# Mutating an antibody Fv against a helix-turn-helix protein

The target is a helix-turn-helix protein from Leucobacter luti.

Target sequence: MRTFGDNVRAQRMQRGLSQQVISADLHMDQSFFASIERGKRNLTFKTAQKIADGLDVDLLTLLTLAPELPNDKNKEGSPT

Starting Fv, numbered sequentially along its heavy (H:) and light (L:) chains: VH: EVKLQESGPSLVKPSQTLSLTCSVTGDSISTNYWSWIRQFPGNRLEYMGFVGPRRLTLYNPSLKSRISITRDTSKNQYYLDLNSVTTEDTAVYYCANVGLDYWGQGTTVTVSS VL: DIELTQSPATLSVTPGNSVSISCRASQSVTNSDDDKNLFWYQQKSHESPRLLIKYISTLESGIPSRFSGSGSGTDFTLSINSVETEDLAVYFCQQNYNSPATFGGGTKLEIK

The two are predicted to dock like this:
Amino acid sequence: MRTFGDNVRAQRMQRGLSQQVISADLHMDQSFFASIERGKRNLTFKTAQKIADGLDVDLLTLLTLAPELPNDKNKEGSPT
Amino acid sequence: EVKLQESGPSLVKPSQTLSLTCSVTGDSISTNYWSWIRQFPGNRLEYMGFVGPRRLTLYNPSLKSRISITRDTSKNQYYLDLNSVTTEDTAVYYCANVGLDYWGQGTTVTVSS
Amino acid sequence: DIELTQSPATLSVTPGNSVSISCRASQSVTNSDDDKNLFWYQQKSHESPRLLIKYISTLESGIPSRFSGSGSGTDFTLSINSVETEDLAVYFCQQNYNSPATFGGGTKLEIK
């Protein structure tokens, strides 16, 4: 099952955001944000909710989905 | 379908402010990040900056003292203001989302006396 | 700023042949955790750029499979297998790993 960090990365990439952009938007250190995506941080509920709000997605979605990272298979799911 | 359309003057005099509007349909500007890009004669592309939700802006350092990107969510529009223009600011100006998968058609701006 | 250097500047090809376009970054635009911030665009005459390849190698929806991308670190390639006359365009690479996002200088593909 994919971790919170994997789901955060997938949602960010789906929106076309770099780690630099989303971390600046969240007032979060970029290397700290990168470590969250790698699963290297224990997060408070408050920090996890802040990330969910920044991505405009429910925190439960980030905790429970097993997303496919963007690659050649994801084109049929693209919003158009 | 998301669509973006640039509008504004095609001719601006040196030292004036270039002001452009991007009108967005098919999506709300309030939840996404919206960019300006320009293309100089000779094809070189320059990313100018974006405005995001919560009004975060990020500007190319080469433009930072001259550029302002703002938005009006009630009109579903966002704007470029570029101050103190010179002939070197002559370009085609594009609006686009931050992922650069939706682009406007571009508007040509000439800076000339 | 991360500079992207494309080569060649101009490429001339007979339809049906294959080509490769190089993009070299002045510093890495990938990291060890699979962040792949390199993109390719096609621009036909009098049109806005069109996204072809996202994240180094992922085809954008609606892009023909004859296009492909590869590379890592600082060295990236756009490949077009069996070029068609409709592929006449200028091709750009773009990174958004570090602000500001930057574009390569472009490669003009000409059809013989």

Every structure and change in binding described here is a computed prediction, not a measurement.

## Threonine in place of H:Ser30, isoleucine in place of H:Val98, leucine in place of H:Gly99

In CDR-H3, H:Val98 grazes target Arg15, Gly16 and Leu17, and H:Gly99 grazes Gly16. H:Ser30, in CDR-H1, has no steady contact. What would you expect these mutations to do to binding?

Result: They strengthen predicted binding, and all three carry forward. H:Ile98 now rests against target Leu17 and H:Leu99 against Gly16, while H:Thr30 gains no partner. The larger hydrophobic side chains probably fill space beside this target loop, though no mutation can be credited alone.

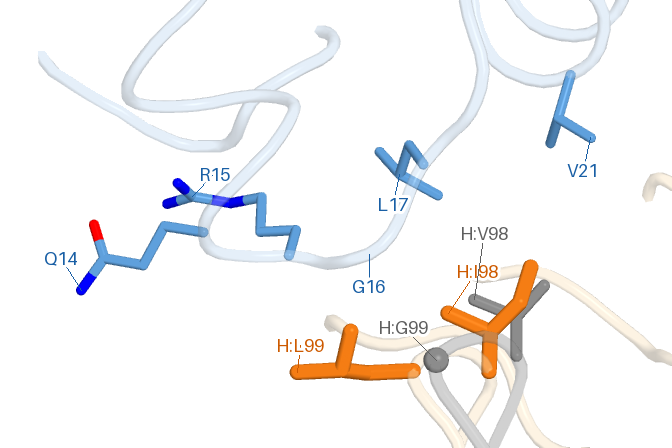
Isoleucine in place of H:Val98 and leucine in place of H:Gly99 near target Gly16 and Leu17, with old side chains gray, new ones orange and target residues blue. Throughout, dashed lines are the polar contacts of just the one model drawn; some don't hold up in repeat predictions, and the text doesn't count them.

## Phenylalanine in place of both H:Leu99 and L:Tyr97

H:Leu99 lies against target Gly16, and L:Tyr97, in CDR-L3, brushes target Ser18 and Gln20. Do two phenylalanines improve predicted affinity?

Result: No, predicted affinity drops sharply, and both are discarded. The variant has no reliable bound structure. A rigid ring may fit poorly beside target Gly16, but losing the tyrosine hydroxyl could also matter.

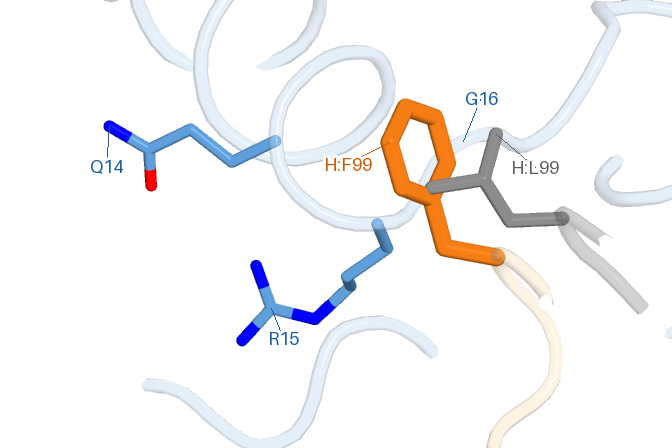
Phenylalanine in place of H:Leu99, with target Gln14, Arg15 and Gly16.

## Proline in place of H:Ile98, glycine in place of L:Asp34

H:Ile98 contacts target Leu17, and the backbone of L:Asp34, in CDR-L1, hydrogen-bonds to target Arg9. Is this variant predicted to bind worse?

Result: Yes, its computed binding is worse, so it is set aside. Its placement is uncertain. Proline restricts a backbone and glycine frees it, so either could disturb a contacting loop.

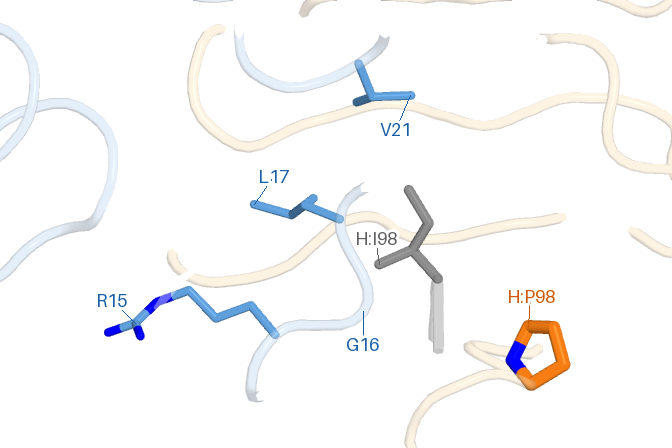
Proline in place of H:Ile98, overlaid on the earlier pose near target Gly16 and Leu17.

## Tyrosine in place of H:Phe50, tryptophan in place of H:Leu56, arginine in place of L:Asp33

In CDR-H2, H:Phe50 meets target Val21, and H:Leu56 meets Ala24 and Asp25 on the same helix. In CDR-L1, L:Asp33 forms a salt bridge with target Arg38 and a backbone hydrogen bond to Arg9. Do these mutations improve modelled complementarity?

Result: No, predicted binding worsens greatly, and none is kept. No dependable complex emerges. Arginine could repel target Arg38, and the larger rings could crowd the helix.

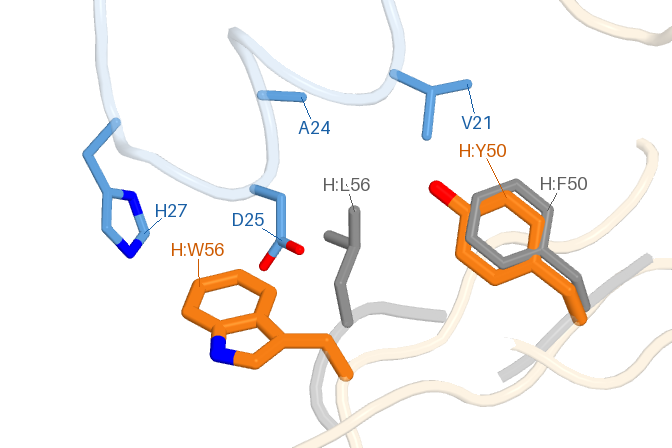
Tryptophan in place of H:Leu56 and tyrosine in place of H:Phe50, overlaid on the earlier pose near target Val21, Ala24 and Asp25.

## Arginine in place of H:Leu56

H:Leu56 covers target Ala24 and the acidic Asp25. Would you expect arginine to loosen the binder's hold?

Result: Yes, the predicted hold loosens greatly, and leucine stays. The Fv cannot be placed with confidence. Despite the nearby negative charge, this spot seems to prefer compact, nonpolar packing.

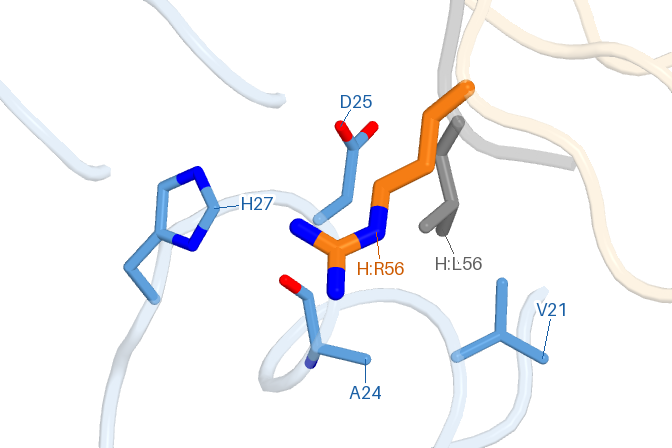
Arginine in place of H:Leu56, overlaid on the earlier pose near target Ala24, Asp25 and His27.

## Alanine in place of L:Asp34

L:Asp34 hydrogen-bonds to target Arg9 through its backbone. What, if anything, would you expect alanine to do to binding?

Result: Probably nothing, as predicted binding is about the same, and aspartate stays. L:Ala34 only skims target Arg9 and Met13, suggesting that neither the charge nor the earlier bond contributes much.

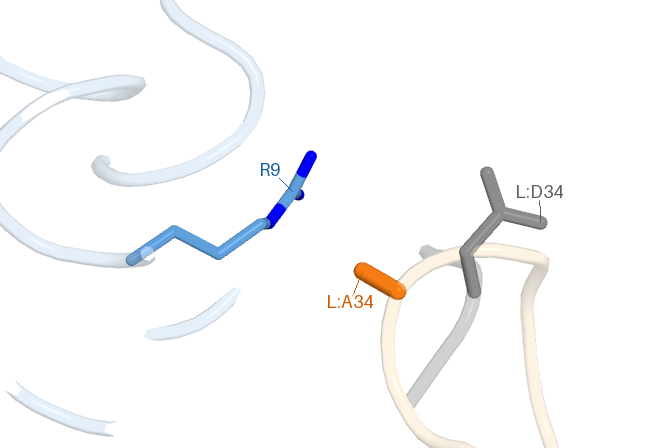
Alanine in place of L:Asp34, with target Arg9.

## Valine in place of H:Tyr33, leucine in place of H:Arg54

H:Tyr33, in CDR-H1, lies across target Leu17, Val21 and Asp25, hydrogen-bonding to the last. H:Arg54, in CDR-H2, forms a salt bridge with that aspartate and rests on target Gly54, bonding to its backbone. Does this pair improve predicted affinity?

Result: No, computed affinity falls steeply, and the pair is dropped. The new contacts are uncertain, but neither replacement side chain can hydrogen-bond, which probably deprives target Asp25 of its partners.

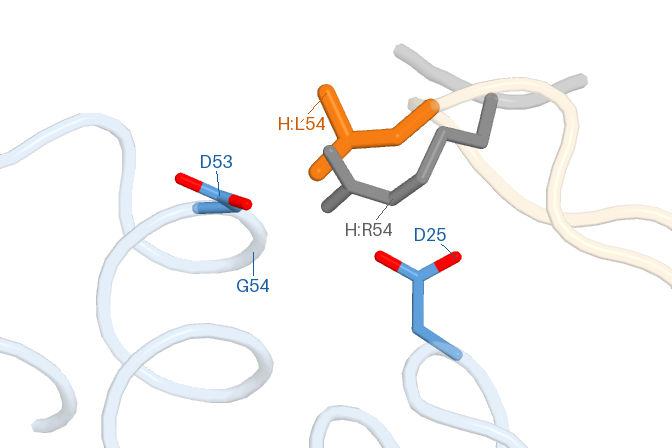
Leucine in place of H:Arg54, with target Asp25, Asp53 and Gly54.

## Tyrosine in place of H:Phe50, glycine in place of H:Arg54, glutamate in place of L:Asp34

H:Phe50 touches target Val21, H:Arg54 links target Asp25 and Gly54, and L:Asp34 bonds to target Arg9. Is this variant expected to bind worse?

Result: Yes, it is predicted to bind far worse, and the best design so far stands. It has no trustworthy pose. Losing the arginine's salt bridge is a plausible cause, though the other mutations may contribute.

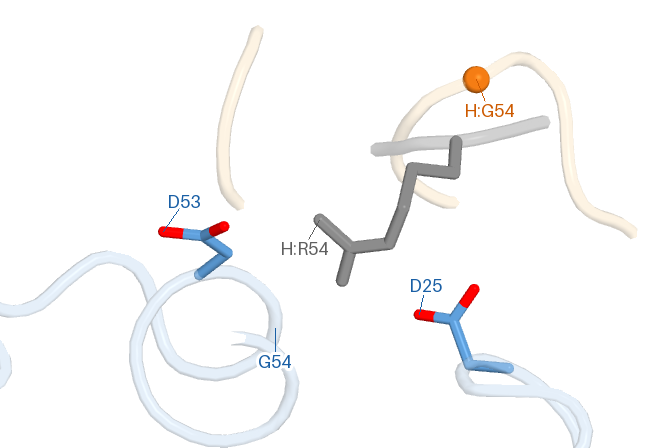
Glycine in place of H:Arg54, overlaid on the earlier pose near target Asp25 and Gly54.

## Serine in place of H:Tyr33

H:Tyr33 combines packing against target Leu17 and Val21 with a hydrogen bond to Asp25. Does serine improve modelled complementarity?

Result: No, predicted binding is much poorer, and tyrosine stays. The bound arrangement is unresolved. Serine keeps a hydroxyl but is probably too short to cover the hydrophobic patch or reach the aspartate.

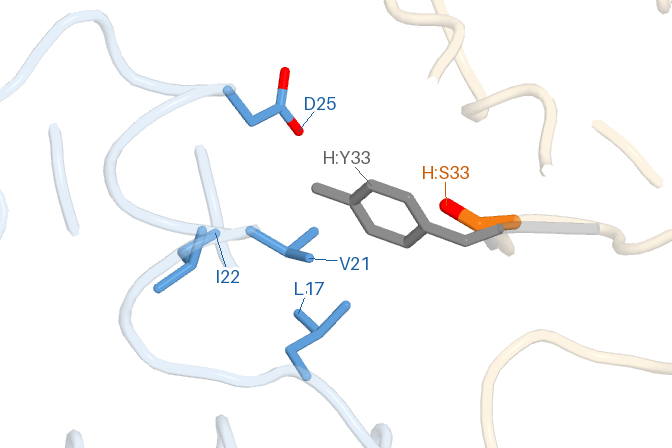
Serine in place of H:Tyr33, overlaid on the earlier pose near target Leu17, Val21 and Asp25.

## Serine in place of H:Gly52

H:Gly52, in CDR-H2, makes no lasting contact with the target. Would you expect serine to loosen the binder's hold?

Result: No, it tightens the predicted hold and carries forward. H:Ser52 hydrogen-bonds to target Asp25, and H:Arg54 gains packing against the same residue. A small donor seems to fit beside the carboxylate without displacing its other partners.

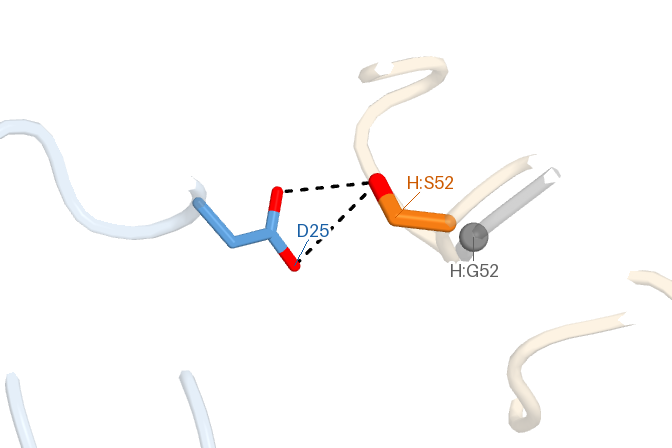
Serine in place of H:Gly52, with target Asp25.

## Arginine in place of H:Thr31

H:Thr31, in CDR-H1, only just reaches Asp56 in a target loop. What would you expect arginine to do to binding?

Result: It strengthens predicted binding and joins the best design so far. H:Arg31 forms a salt bridge with target Asp56, presumably thanks to its length and charge. This apparently outweighs a new close approach between the like charges of L:Asp35 and target Glu37.

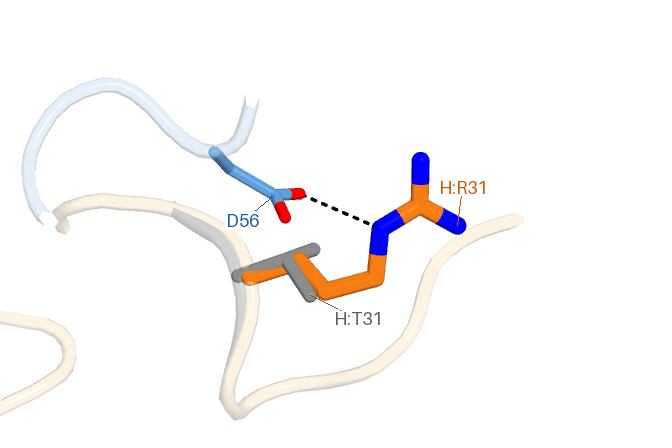
Arginine in place of H:Thr31, with target Asp56.

## Threonine in place of L:Asn96

L:Asn96, in CDR-L3, hydrogen-bonds to the backbone of target Gly16. Does threonine improve predicted affinity?

Result: No, predicted affinity is roughly steady, and the variant is not adopted. L:Thr96 loses the bond and lightly touches target Ser18, so that bond seems to offer little net benefit.

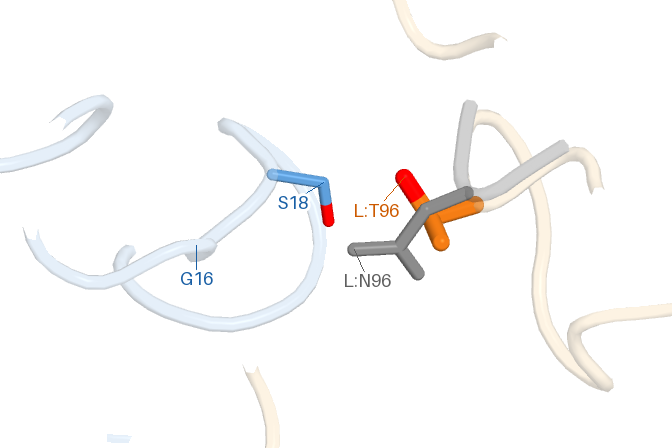
Threonine in place of L:Asn96, with target Gly16 and Ser18.

## Tryptophan in place of H:Tyr33

H:Tyr33 spans target Leu17, Val21 and Asp25. Is a variant with a larger ring predicted to bind worse?

Result: Yes, computed binding is far worse, and tyrosine remains. H:Trp33 keeps the contact with target Leu17 and a hydrogen bond to Asp25, but no longer packs against Val21 or Asp25. H:Arg54 also loses contact with target Leu26. The site appears to need tyrosine's shape as well as its chemistry.

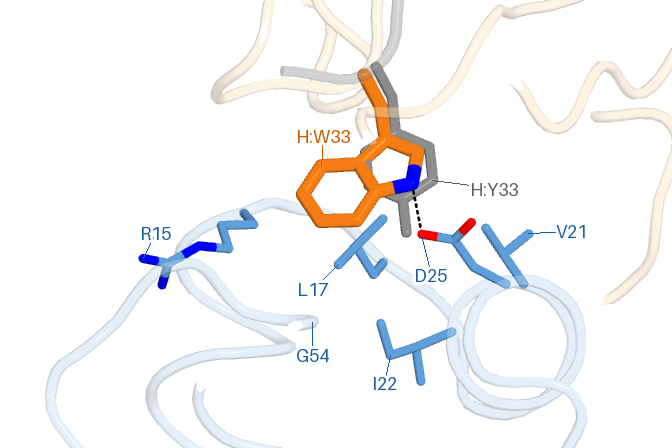
Tryptophan in place of H:Tyr33, with target Leu17, Val21 and Asp25.

## Threonine in place of L:Asn96, leucine in place of L:Tyr97

L:Asn96 bonds to target Gly16, while L:Tyr97 skims target Ser18 and Gln20. Does changing both improve the modelled interface?

Result: Yes, predicted binding improves, and both carry forward. Both new residues graze target Ser18, L:Leu97 also grazes Gln20, and L:Asp35 loses its packing against target Gln19. These contacts do not explain the gain. Since threonine alone changes little, leucine probably matters, by itself or in combination.

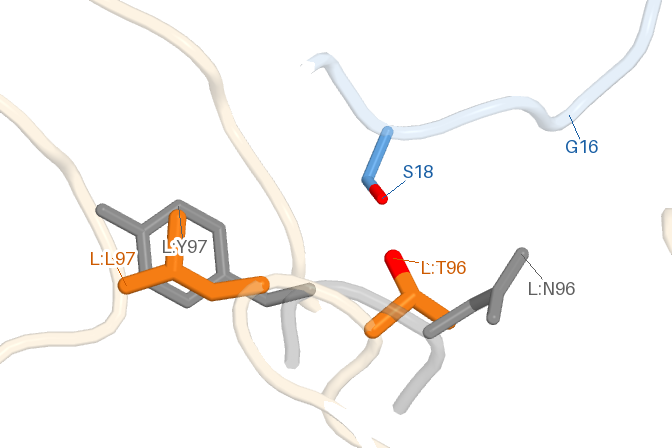
Threonine in place of L:Asn96 and leucine in place of L:Tyr97, with target Gly16 and Ser18.

## Glutamine in place of H:Leu56, leucine in place of H:Ile98

H:Leu56 sits against target Ala24 and Asp25, and H:Ile98 against target Leu17. Would you expect these mutations to loosen the hold?

Result: Yes, the predicted hold is much looser, and neither is kept. H:Gln56 still meets target Asp25 and gains a hydrogen bond to His27, but leaves Ala24. H:Leu98 still contacts target Leu17. Lost nonpolar packing at H:56 would fit the earlier arginine result, though leucine's different branching at H:98 may also cost something.

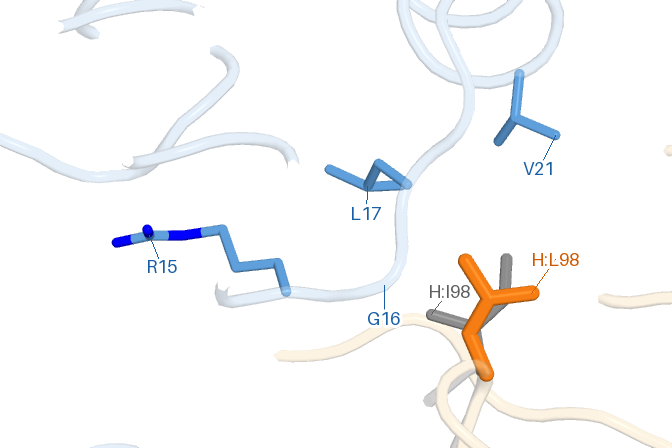
Leucine in place of H:Ile98, with target Gly16, Leu17 and Val21.

## Valine in place of H:Arg31, lysine in place of H:Arg54

H:Arg31 pairs with target Asp56. H:Arg54 pairs with target Asp25, touches Leu26 and bonds to the Gly54 backbone. What would you expect these mutations to do to binding?

Result: They weaken predicted binding greatly, so both arginines stay. H:Val31 touches target Asp56 and H:Lys54 touches target Asp25, but both salt bridges and the backbone bond are gone. Lysine keeps the charge yet apparently cannot reproduce arginine's reach and multiple hydrogen bonds.

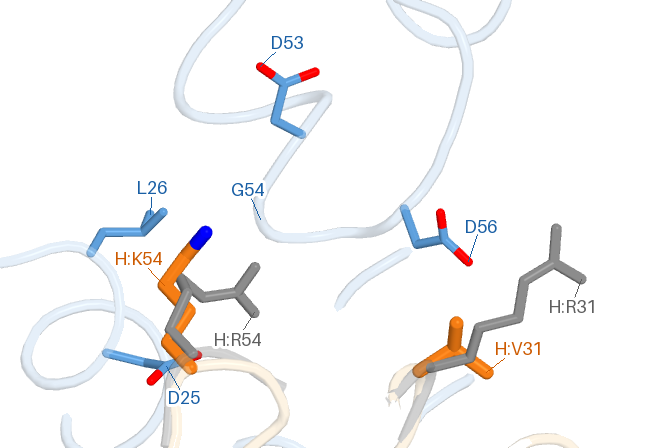
Valine in place of H:Arg31 and lysine in place of H:Arg54, with target Asp25, Gly54 and Asp56.

## Arginine in place of H:Ser52, asparagine in place of L:Ser99

H:Ser52 hydrogen-bonds to target Asp25, and the backbone of L:Ser99, in CDR-L3, to target Gln20. Does this pair improve predicted affinity?

Result: No, predicted affinity drops sharply, and both serines stay. H:Arg52 forms a salt bridge with target Asp25, but the binder shifts. H:Tyr33 trades target Val21 and its Asp25 bond for Arg15 and Asp56, H:Arg31 loses its salt bridge, and L:Asn99 merely brushes target Val21. Arginine may be too bulky here, although its effect is not isolated.

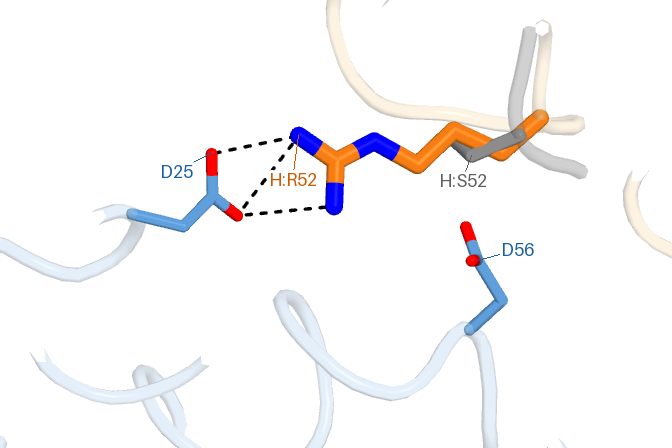
Arginine in place of H:Ser52 near target Asp25 and Asp56, with the old binder overlaid on the new pose.

## Aspartate in place of H:Ile98

H:Ile98 rests against target Leu17. Is the aspartate variant predicted to bind worse?

Result: Yes, modelled binding is far worse, and isoleucine stays. No convincing pose is found. Burying a charge against leucine would probably strip away its water without supplying a partner.

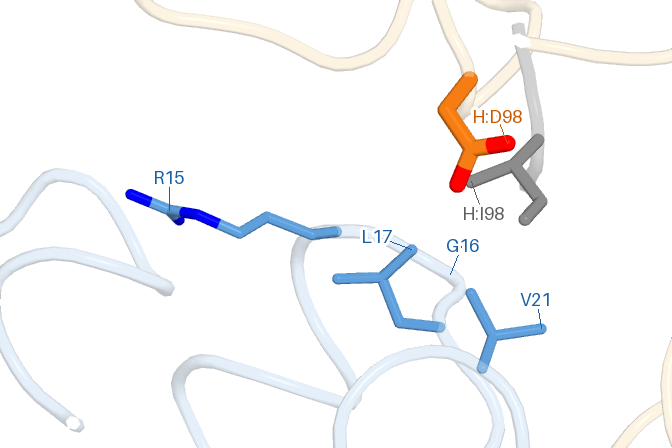
Aspartate in place of H:Ile98, with target Gly16, Leu17 and Val21.

## The final design and what this target wants

The best design overall is: VH: EVKLQESGPSLVKPSQTLSLTCSVTGDSITRNYWSWIRQFPGNRLEYMGFVSPRRLTLYNPSLKSRISITRDTSKNQYYLDLNSVTTEDTAVYYCANILLDYWGQGTTVTVSS VL: DIELTQSPATLSVTPGNSVSISCRASQSVTNSDDDKNLFWYQQKSHESPRLLIKYISTLESGIPSRFSGSGSGTDFTLSINSVETEDLAVYFCQQTLNSPATFGGGTKLEIK

It carries H:Thr30, H:Arg31, H:Ser52, H:Ile98, H:Leu99, L:Thr96 and L:Leu97. It is predicted to bind far better than the starting Fv, with a confidently modelled interface.

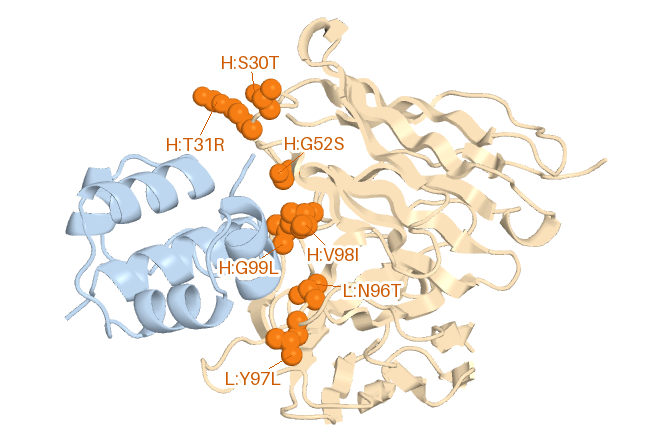
The whole final complex, with the target pale blue, the binder pale orange and side chains that differ from the start as orange spheres.

The predictions favor surrounding target Asp25 with tyrosine at H:33, a small hydrogen-bond donor at H:52 and arginine at H:54, while arginine at H:31 reaches target Asp56. They also favor nonpolar cover for target Gly16, Leu17, Val21 and Ala24, supplied respectively by H:Leu99, H:Ile98, H:Phe50 and H:Leu56.

On the light chain, the favored design keeps the acidic L:Asp33 and L:Asp35 opposite target Arg38 and Arg9, along with hydrogen bonds from L:Tyr55 to the target Met13 backbone and from the L:Ser99 backbone to target Gln20. L:34 tolerates alanine, and leucine at L:97 is favored alongside threonine at L:96.

The predictions argue against serine or tryptophan at H:33, charged replacements at H:56 or H:98 and, less directly, bulk at H:52 or loss of H:Arg54. A new polar contact appears most useful when it leaves the surrounding packing intact.